A binder that covers the edge of a β-sheet faces a mixed chemical problem: backbone groups need hydrogen-bond partners, nonpolar side chains need shelter from water, and nearby loops must be accommodated. Here the sheet belongs to a cupin domain-containing protein from Pseudomonas aeruginosa, and the binder is a 124-residue nanobody. All structures and binding effects described come from computation, not experiment.

Target sequence: FSTACYMVSMDDASEEFPTFAHPGTEFLHLLEGELIYRHGNQLYPMQAGDSLTFDGEVPHGPEKLVKVPIRLLSIMNYGAD

Starting nanobody: QVQLQESGGGLVQAGGSLRLSCAASGRTVSSLTMGWFRQAPGKEREFVAAILLYSGMTYDADSVKGRFAISRDNAKNTVYLQMNSLKPEDTAVYYCAAMEKNSPPFRESAYDYWGQGTQVTVSS

Numbering is sequential along each chain and follows no antibody scheme. Initially, the nanobody's Thr58 and Asp60 pair through their backbones with the target's Ser9 and Met7, while side chains from CDR2, CDR3 and the framework cover the surrounding surface. Each variant is made from the running best and compared with it.

## Variant 1: N102P

The binder's Asn102, in CDR3, hydrogen-bonds to the backbone of the target's Thr19. If N102P goes ahead, the running best is predicted to remain the better binder. The variant has no reliable pose. Proline cannot donate a hydrogen bond and restricts the loop, either of which could be responsible.

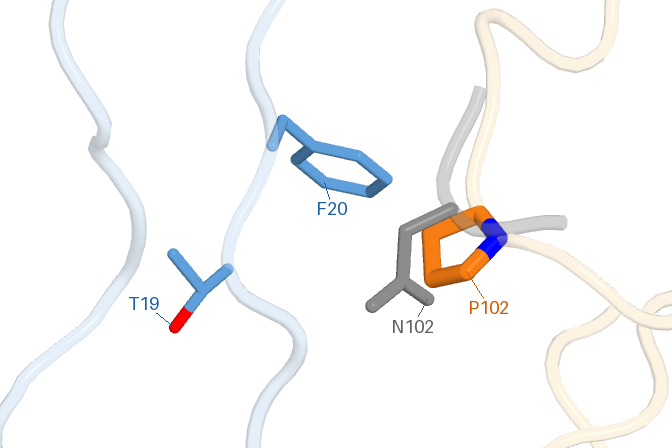
N102P laid onto the earlier design's pose near the target's Thr19 and Phe20, with the old side chain gray, the new one orange and target residues blue. Dashes in these pictures mark polar contacts in a single prediction; the text follows the consensus of the predictions, so the two can differ.

## Variant 2: Y54S, M57D, Y59F

In CDR2, Tyr54 touches the target's Glu16 and Pro18, Met57 its Val8, Met10, Pro18 and Pro62, and Tyr59 its Val8. Together these mutations probably impair binding severely, and the complex cannot be modelled with confidence. Aspartate on a nonpolar patch is a plausible cause, although no mutation is isolated.

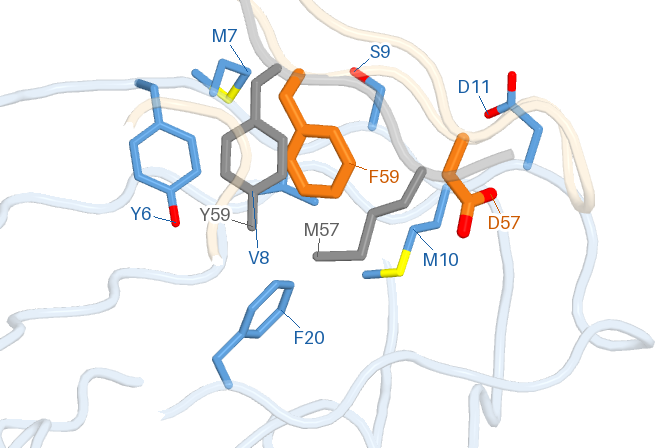
M57D and Y59F beside the target's stretch from Tyr6 to Asp11 and its Phe20.

## Variant 3: M57P

The binder's Met57, which spans that patch around the target's Val8 and Met10, now changes alone. Once M57P is introduced, the predicted interaction weakens greatly, leaving no dependable pose. Proline presumably lacks methionine's reach and may distort the backbone just before the paired strand.

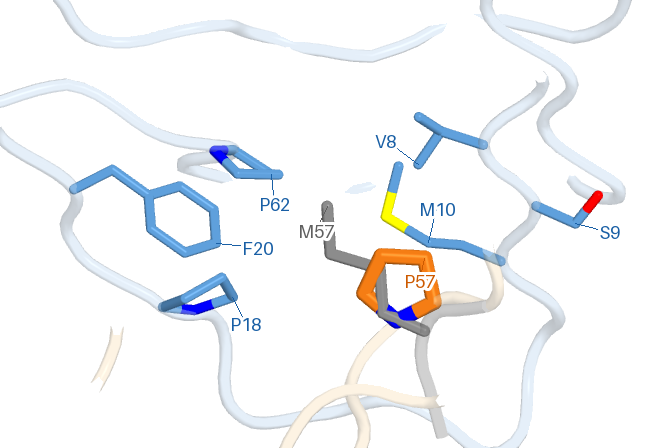
M57P laid onto the earlier design's pose, near the target's Val8, Met10, Pro18 and Pro62.

## Variant 4: P104S

Pro104 in CDR3 rests against the target's His22 and Met76. With P104S, computed binding goes down, and the binder's placement becomes uncertain. Serine is more polar and flexible, so it may sacrifice both nonpolar contact and the loop's shape.

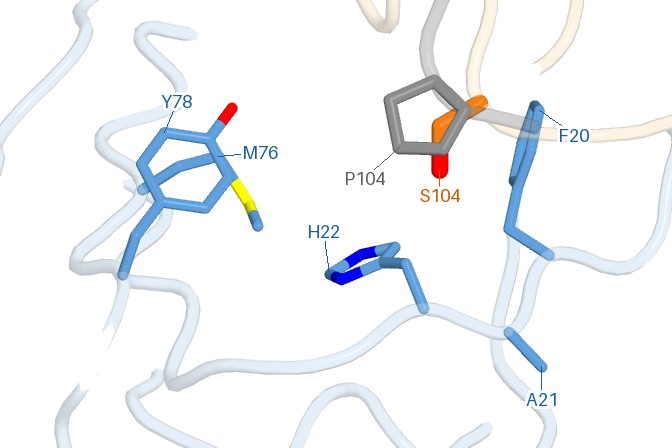
P104S near the target's Phe20, His22, Met76 and Tyr78.

## Variant 5: L52A

Leu52 in CDR2 contacts the target's Pro18. The L52A substitution sharply reduces predicted affinity, and no convincing pose emerges. A methyl group is probably too short to meet the proline ring or support neighbouring binder residues. The starting design therefore remains the running best.

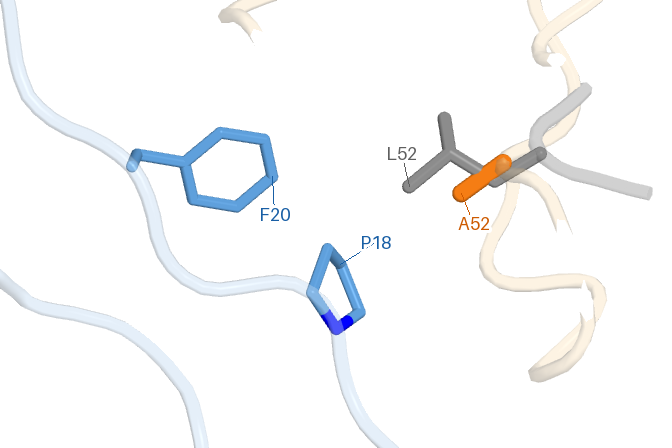
L52A beside the target's Pro18 and Phe20.

## Variant 6: Y59W

The binder's Tyr59 lies against the target's Val8. Where Y59W is made, modelled affinity climbs, and the variant becomes the running best. Trp59 keeps Val8 and also reaches the target's Phe20, while the binder's Met57 loses Pro18. The larger indole ring probably buries more of this hydrophobic surface.

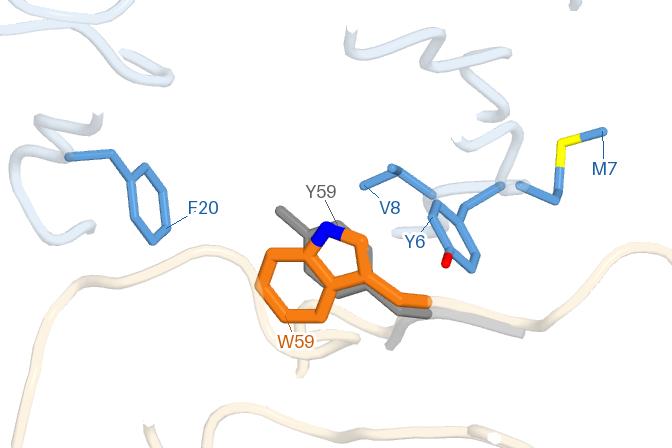
Y59W with the target's Tyr6, Met7, Val8 and Phe20.

## Variant 7: M57S, W59Y, A110L

The binder's Met57 now touches the target's Val8, Met10, Phe20 and Pro62, and Trp59 shares Val8 and Phe20; Ala110 in CDR3 has no persistent contact. If these mutations go ahead, the running best is expected to remain by far the better binder. No trustworthy pose is found. Shrinking both CDR2 side chains likely uncovers the hydrophobic patch, though the share of each mutation is unknown.

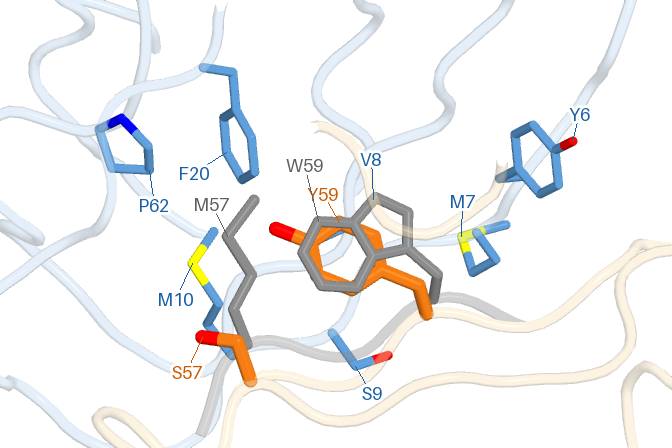
M57S and W59Y near the target's Val8, Met10, Phe20 and Pro62.

## Variant 8: F106K

Phe106 in CDR3 sits among the target's Ala4, Tyr6, Met76 and Tyr78. F106K probably impairs binding. Lys106 retains only Tyr6, suggesting that a flexible, charged chain cannot replace a flat ring among these aromatic and nonpolar neighbours.

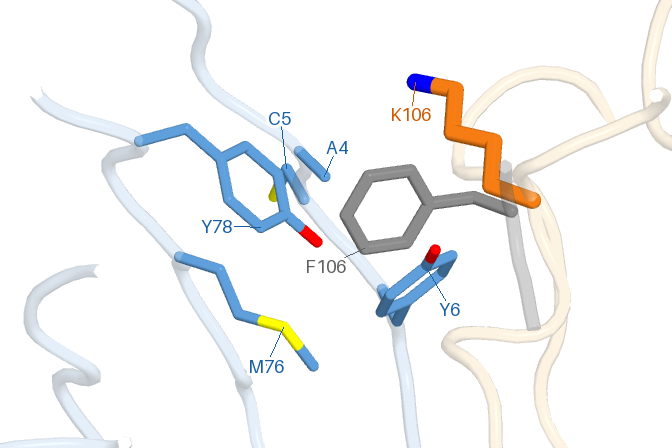
F106K with the target's Ala4, Tyr6, Met76 and Tyr78.

## Variant 9: L53R, Y54S, S109K

The binder's Tyr54 lies along the target's Glu16, Phe17 and Pro18 and hydrogen-bonds to the Phe17 backbone; Leu53 in CDR2 and Ser109 in CDR3 make no lasting contact. Once these mutations are introduced, the predicted interaction strengthens, and all three are carried forward.

Ser54 merely grazes the target's Ser14, Glu15 and Glu16, and neither Arg53 nor Lys109 engages the target. Elsewhere, the binder's Leu52 gains Phe20 and Trp59 gains Tyr6 and Met76, while Pro104 loses Met76 and Phe106 loses Ala4. A smaller residue 54 may let CDR2 settle differently, or added positive charge may suit the acidic loop nearby; these effects cannot be separated. Y54S is at least tolerable here, which argues against it as the main cause in variant 2.

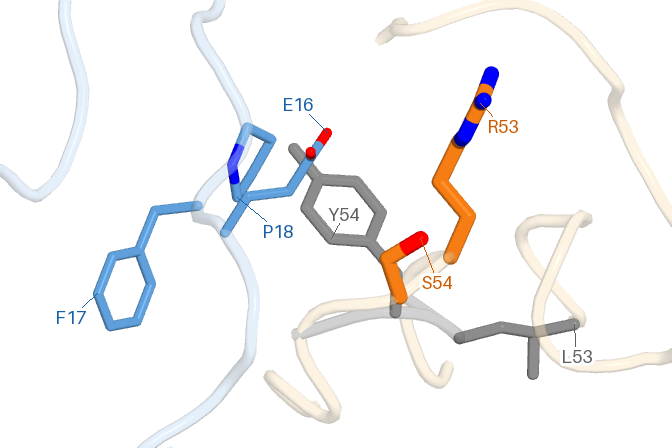
Y54S and L53R near the target's Glu16, Phe17 and Pro18.

## Variant 10: S54T

The binder's Ser54 skims the target's loop from Ser14 to Glu16. With S54T, computed binding stays about the same, and the running best is kept. Thr54 only brushes Glu16, so its extra methyl apparently adds little. The binder's Asn102 loses its bond to Thr19, and Pro104 its contact with His22, without evident cost.

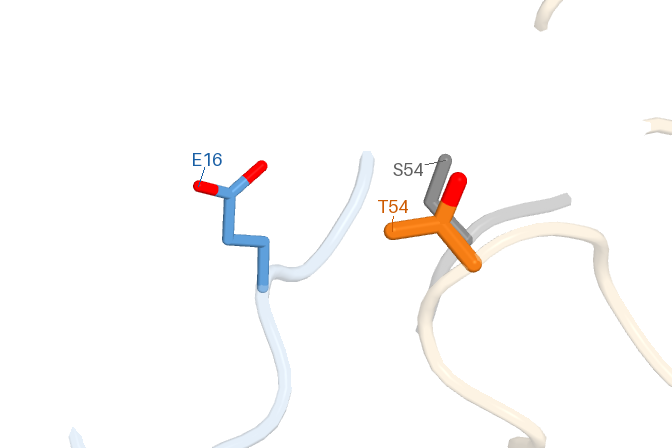
S54T beside the target's Glu16.

## Variant 11: Y111F

Tyr111 in CDR3 has no stable contact with the target. The Y111F substitution greatly enhances predicted affinity and gives a new running best.

Phe111 does not engage the target either. Instead, the binder's Ser55 and the backbone of Gly56 form hydrogen bonds to the target's Glu15, and Ser103 meets Phe20. The binder's Asn102 releases Pro18 and Thr19, and Pro104 leaves His22. Removing the hydroxyl may change how CDR3 folds against the nanobody, but the contacts do not establish a mechanism.

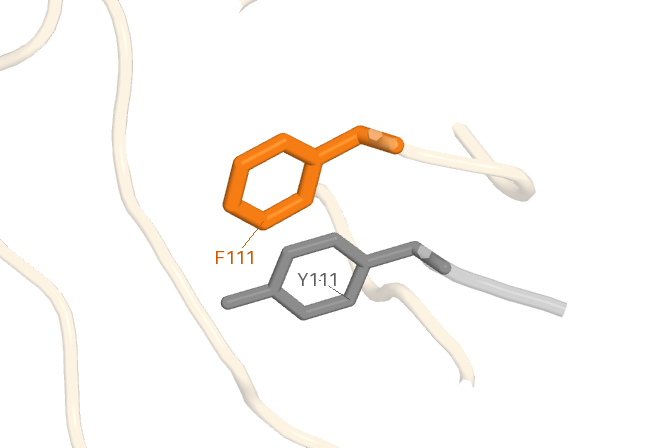
Y111F, with no target residue close enough to be drawn.

## Variant 12: M57P, W59Y, A110L

The binder's Met57 now covers the target's Val8, Met10, Phe17, Phe20 and Pro62, and Trp59 covers Tyr6, Val8, Phe20 and Met76; Ala110 still has no steady partner. Where these mutations are made, modelled affinity drops.

Pro57 keeps only Met10, Tyr59 keeps Tyr6 and Val8, and Leu110 adds no contact. The binder also loses its bonds to Glu15 and the contact between Leu52 and Pro18. Both smaller residues abandon the target's Phe20, consistent with a need for bulk here, although the mutations act together.

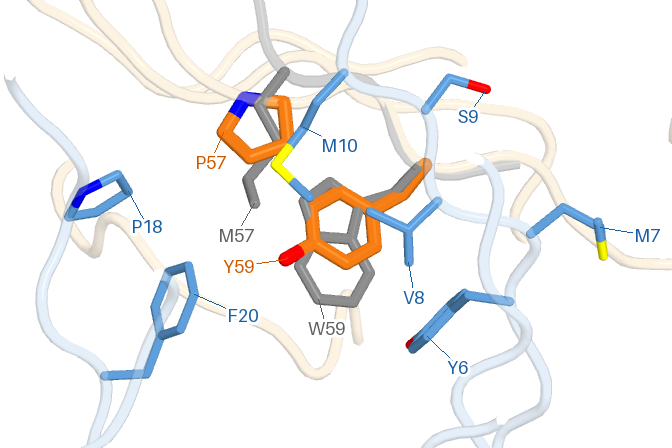
M57P and W59Y near the target's Tyr6, Val8, Met10 and Phe20.

## Variant 13: T58I

The binder's Thr58 pairs backbone to backbone with the target's Ser9. If T58I goes ahead, the running best is expected to be roughly matched, so threonine stays. Ile58 preserves the pairing, probably because it needs no side-chain hydroxyl and both β-branched residues suit a strand. The binder's Leu52 loses Pro18 and Ser55 its bond to Glu15, with little net effect.

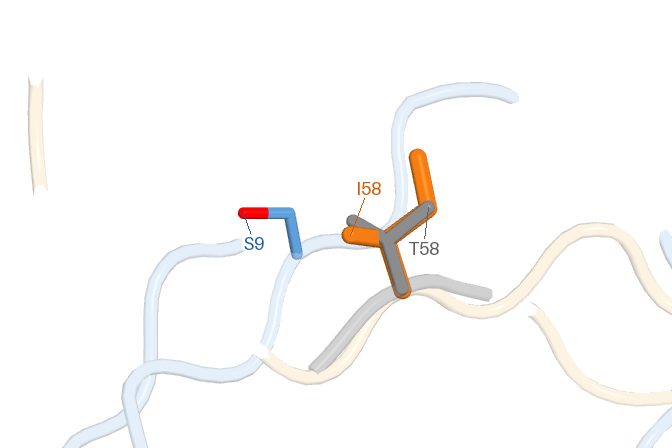
T58I beside the target's Ser9.

## Variant 14: S55L, T58M, R107Q

The binder's Ser55 hydrogen-bonds to the target's Glu15, Thr58 pairs with Ser9, and Arg107 in CDR3 leans against Tyr78. This combination probably impairs binding severely.

Leu55 trades the hydrogen bond for contact with Pro18, Met58 keeps the pairing and adds contact with Ser9, and Gln107 scarcely reaches Tyr78. The binder's Gly56 also loses Glu15, Leu52 loses Pro18, and Lys65 loses Met7. Giving up both the polar hold on Glu15 and the cover over Tyr78 may explain the result, but no single mutation can be blamed.

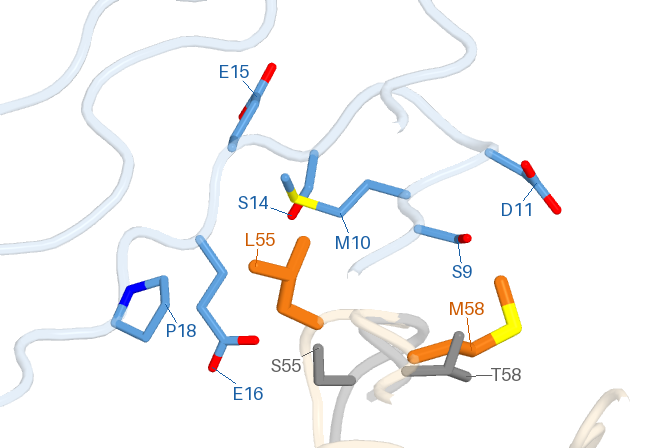
T58M and S55L near the target's Ser9, Met10, Glu15 and Pro18.

## Variant 15: L52Y, S55R, G56K

The binder's Leu52 touches the target's Pro18 and Phe20, while Ser55 and the Gly56 backbone bond to Glu15. Once these mutations are introduced, the predicted interaction weakens.

Tyr52 keeps leucine's partners, Lys56 keeps the backbone bond, and Arg55 lies against Glu15 while bonding to the Glu16 backbone. However, the binder's Met57 loses Pro62, Trp59 loses Met76, and Ser103 loses Phe20. The combined bulk may pry the binder away from the hydrophobic surface, outweighing any charge complementarity.

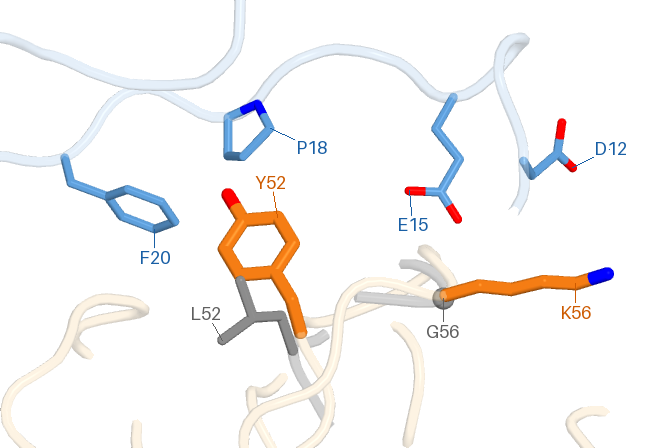
G56K and L52Y near the target's Asp12, Glu15, Pro18 and Phe20.

## Variant 16: F106L

The binder's Phe106 rests against the target's Tyr6 and hydrogen-bonds to it through the backbone. With F106L, computed binding goes down steeply, and no credible pose remains. Since lysine and leucine both fall short, this position probably needs an aromatic ring's shape as well as hydrophobicity.

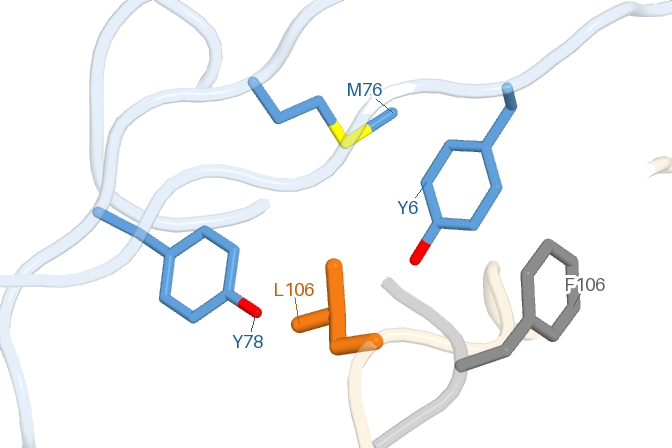
F106L laid onto the earlier design's pose, near the target's Tyr6, Met76 and Tyr78.

## What the target asks of a binder

The best design overall is variant 11, carrying L53R, Y54S, Y59W, S109K and Y111F. It has a confidently modelled interface and is predicted to bind far better than the start.

Final nanobody: QVQLQESGGGLVQAGGSLRLSCAASGRTVSSLTMGWFRQAPGKEREFVAAILRSSGMTWDADSVKGRFAISRDNAKNTVYLQMNSLKPEDTAVYYCAAMEKNSPPFREKAFDYWGQGTQVTVSS

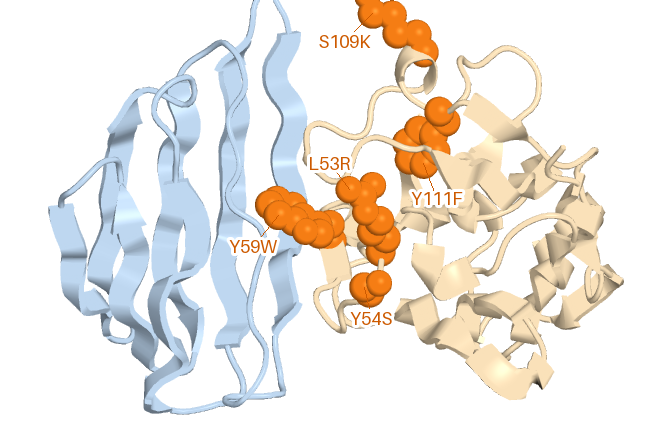
The final complex, with the target pale blue, the binder pale orange and side chains that differ from the start as orange spheres.

The predictions favor backbone pairing along the target's strand, with the binder's Thr58, Asp60 and Asp62 meeting Ser9, Met7 and Cys5; position 58 also accepts isoleucine. Beside this strand, they favor substantial hydrophobic side chains from the binder: Leu52 over Pro18 and Phe20, a long, flexible Met57 across Val8, Met10 and Phe20, and Trp59 reaching from Tyr6 to Phe20 and Met76.

In CDR3, the preferred residues are an aromatic Phe106 against the target's Tyr6, a rigid Pro104 near Phe20 and Met76, and Phe111, which seems to act indirectly. Arg107 against the target's Tyr78, and small residues at binder positions 54 to 56 beside the acidic loop, are also worth keeping, though that evidence comes mostly from combined mutations.

The predictions disfavor shortening the binder's hydrophobic side chains, placing charge among the target's nonpolar residues, introducing proline at binder position 57 or 102, and enlarging several CDR2 residues at once near the target's Glu15 and Pro18.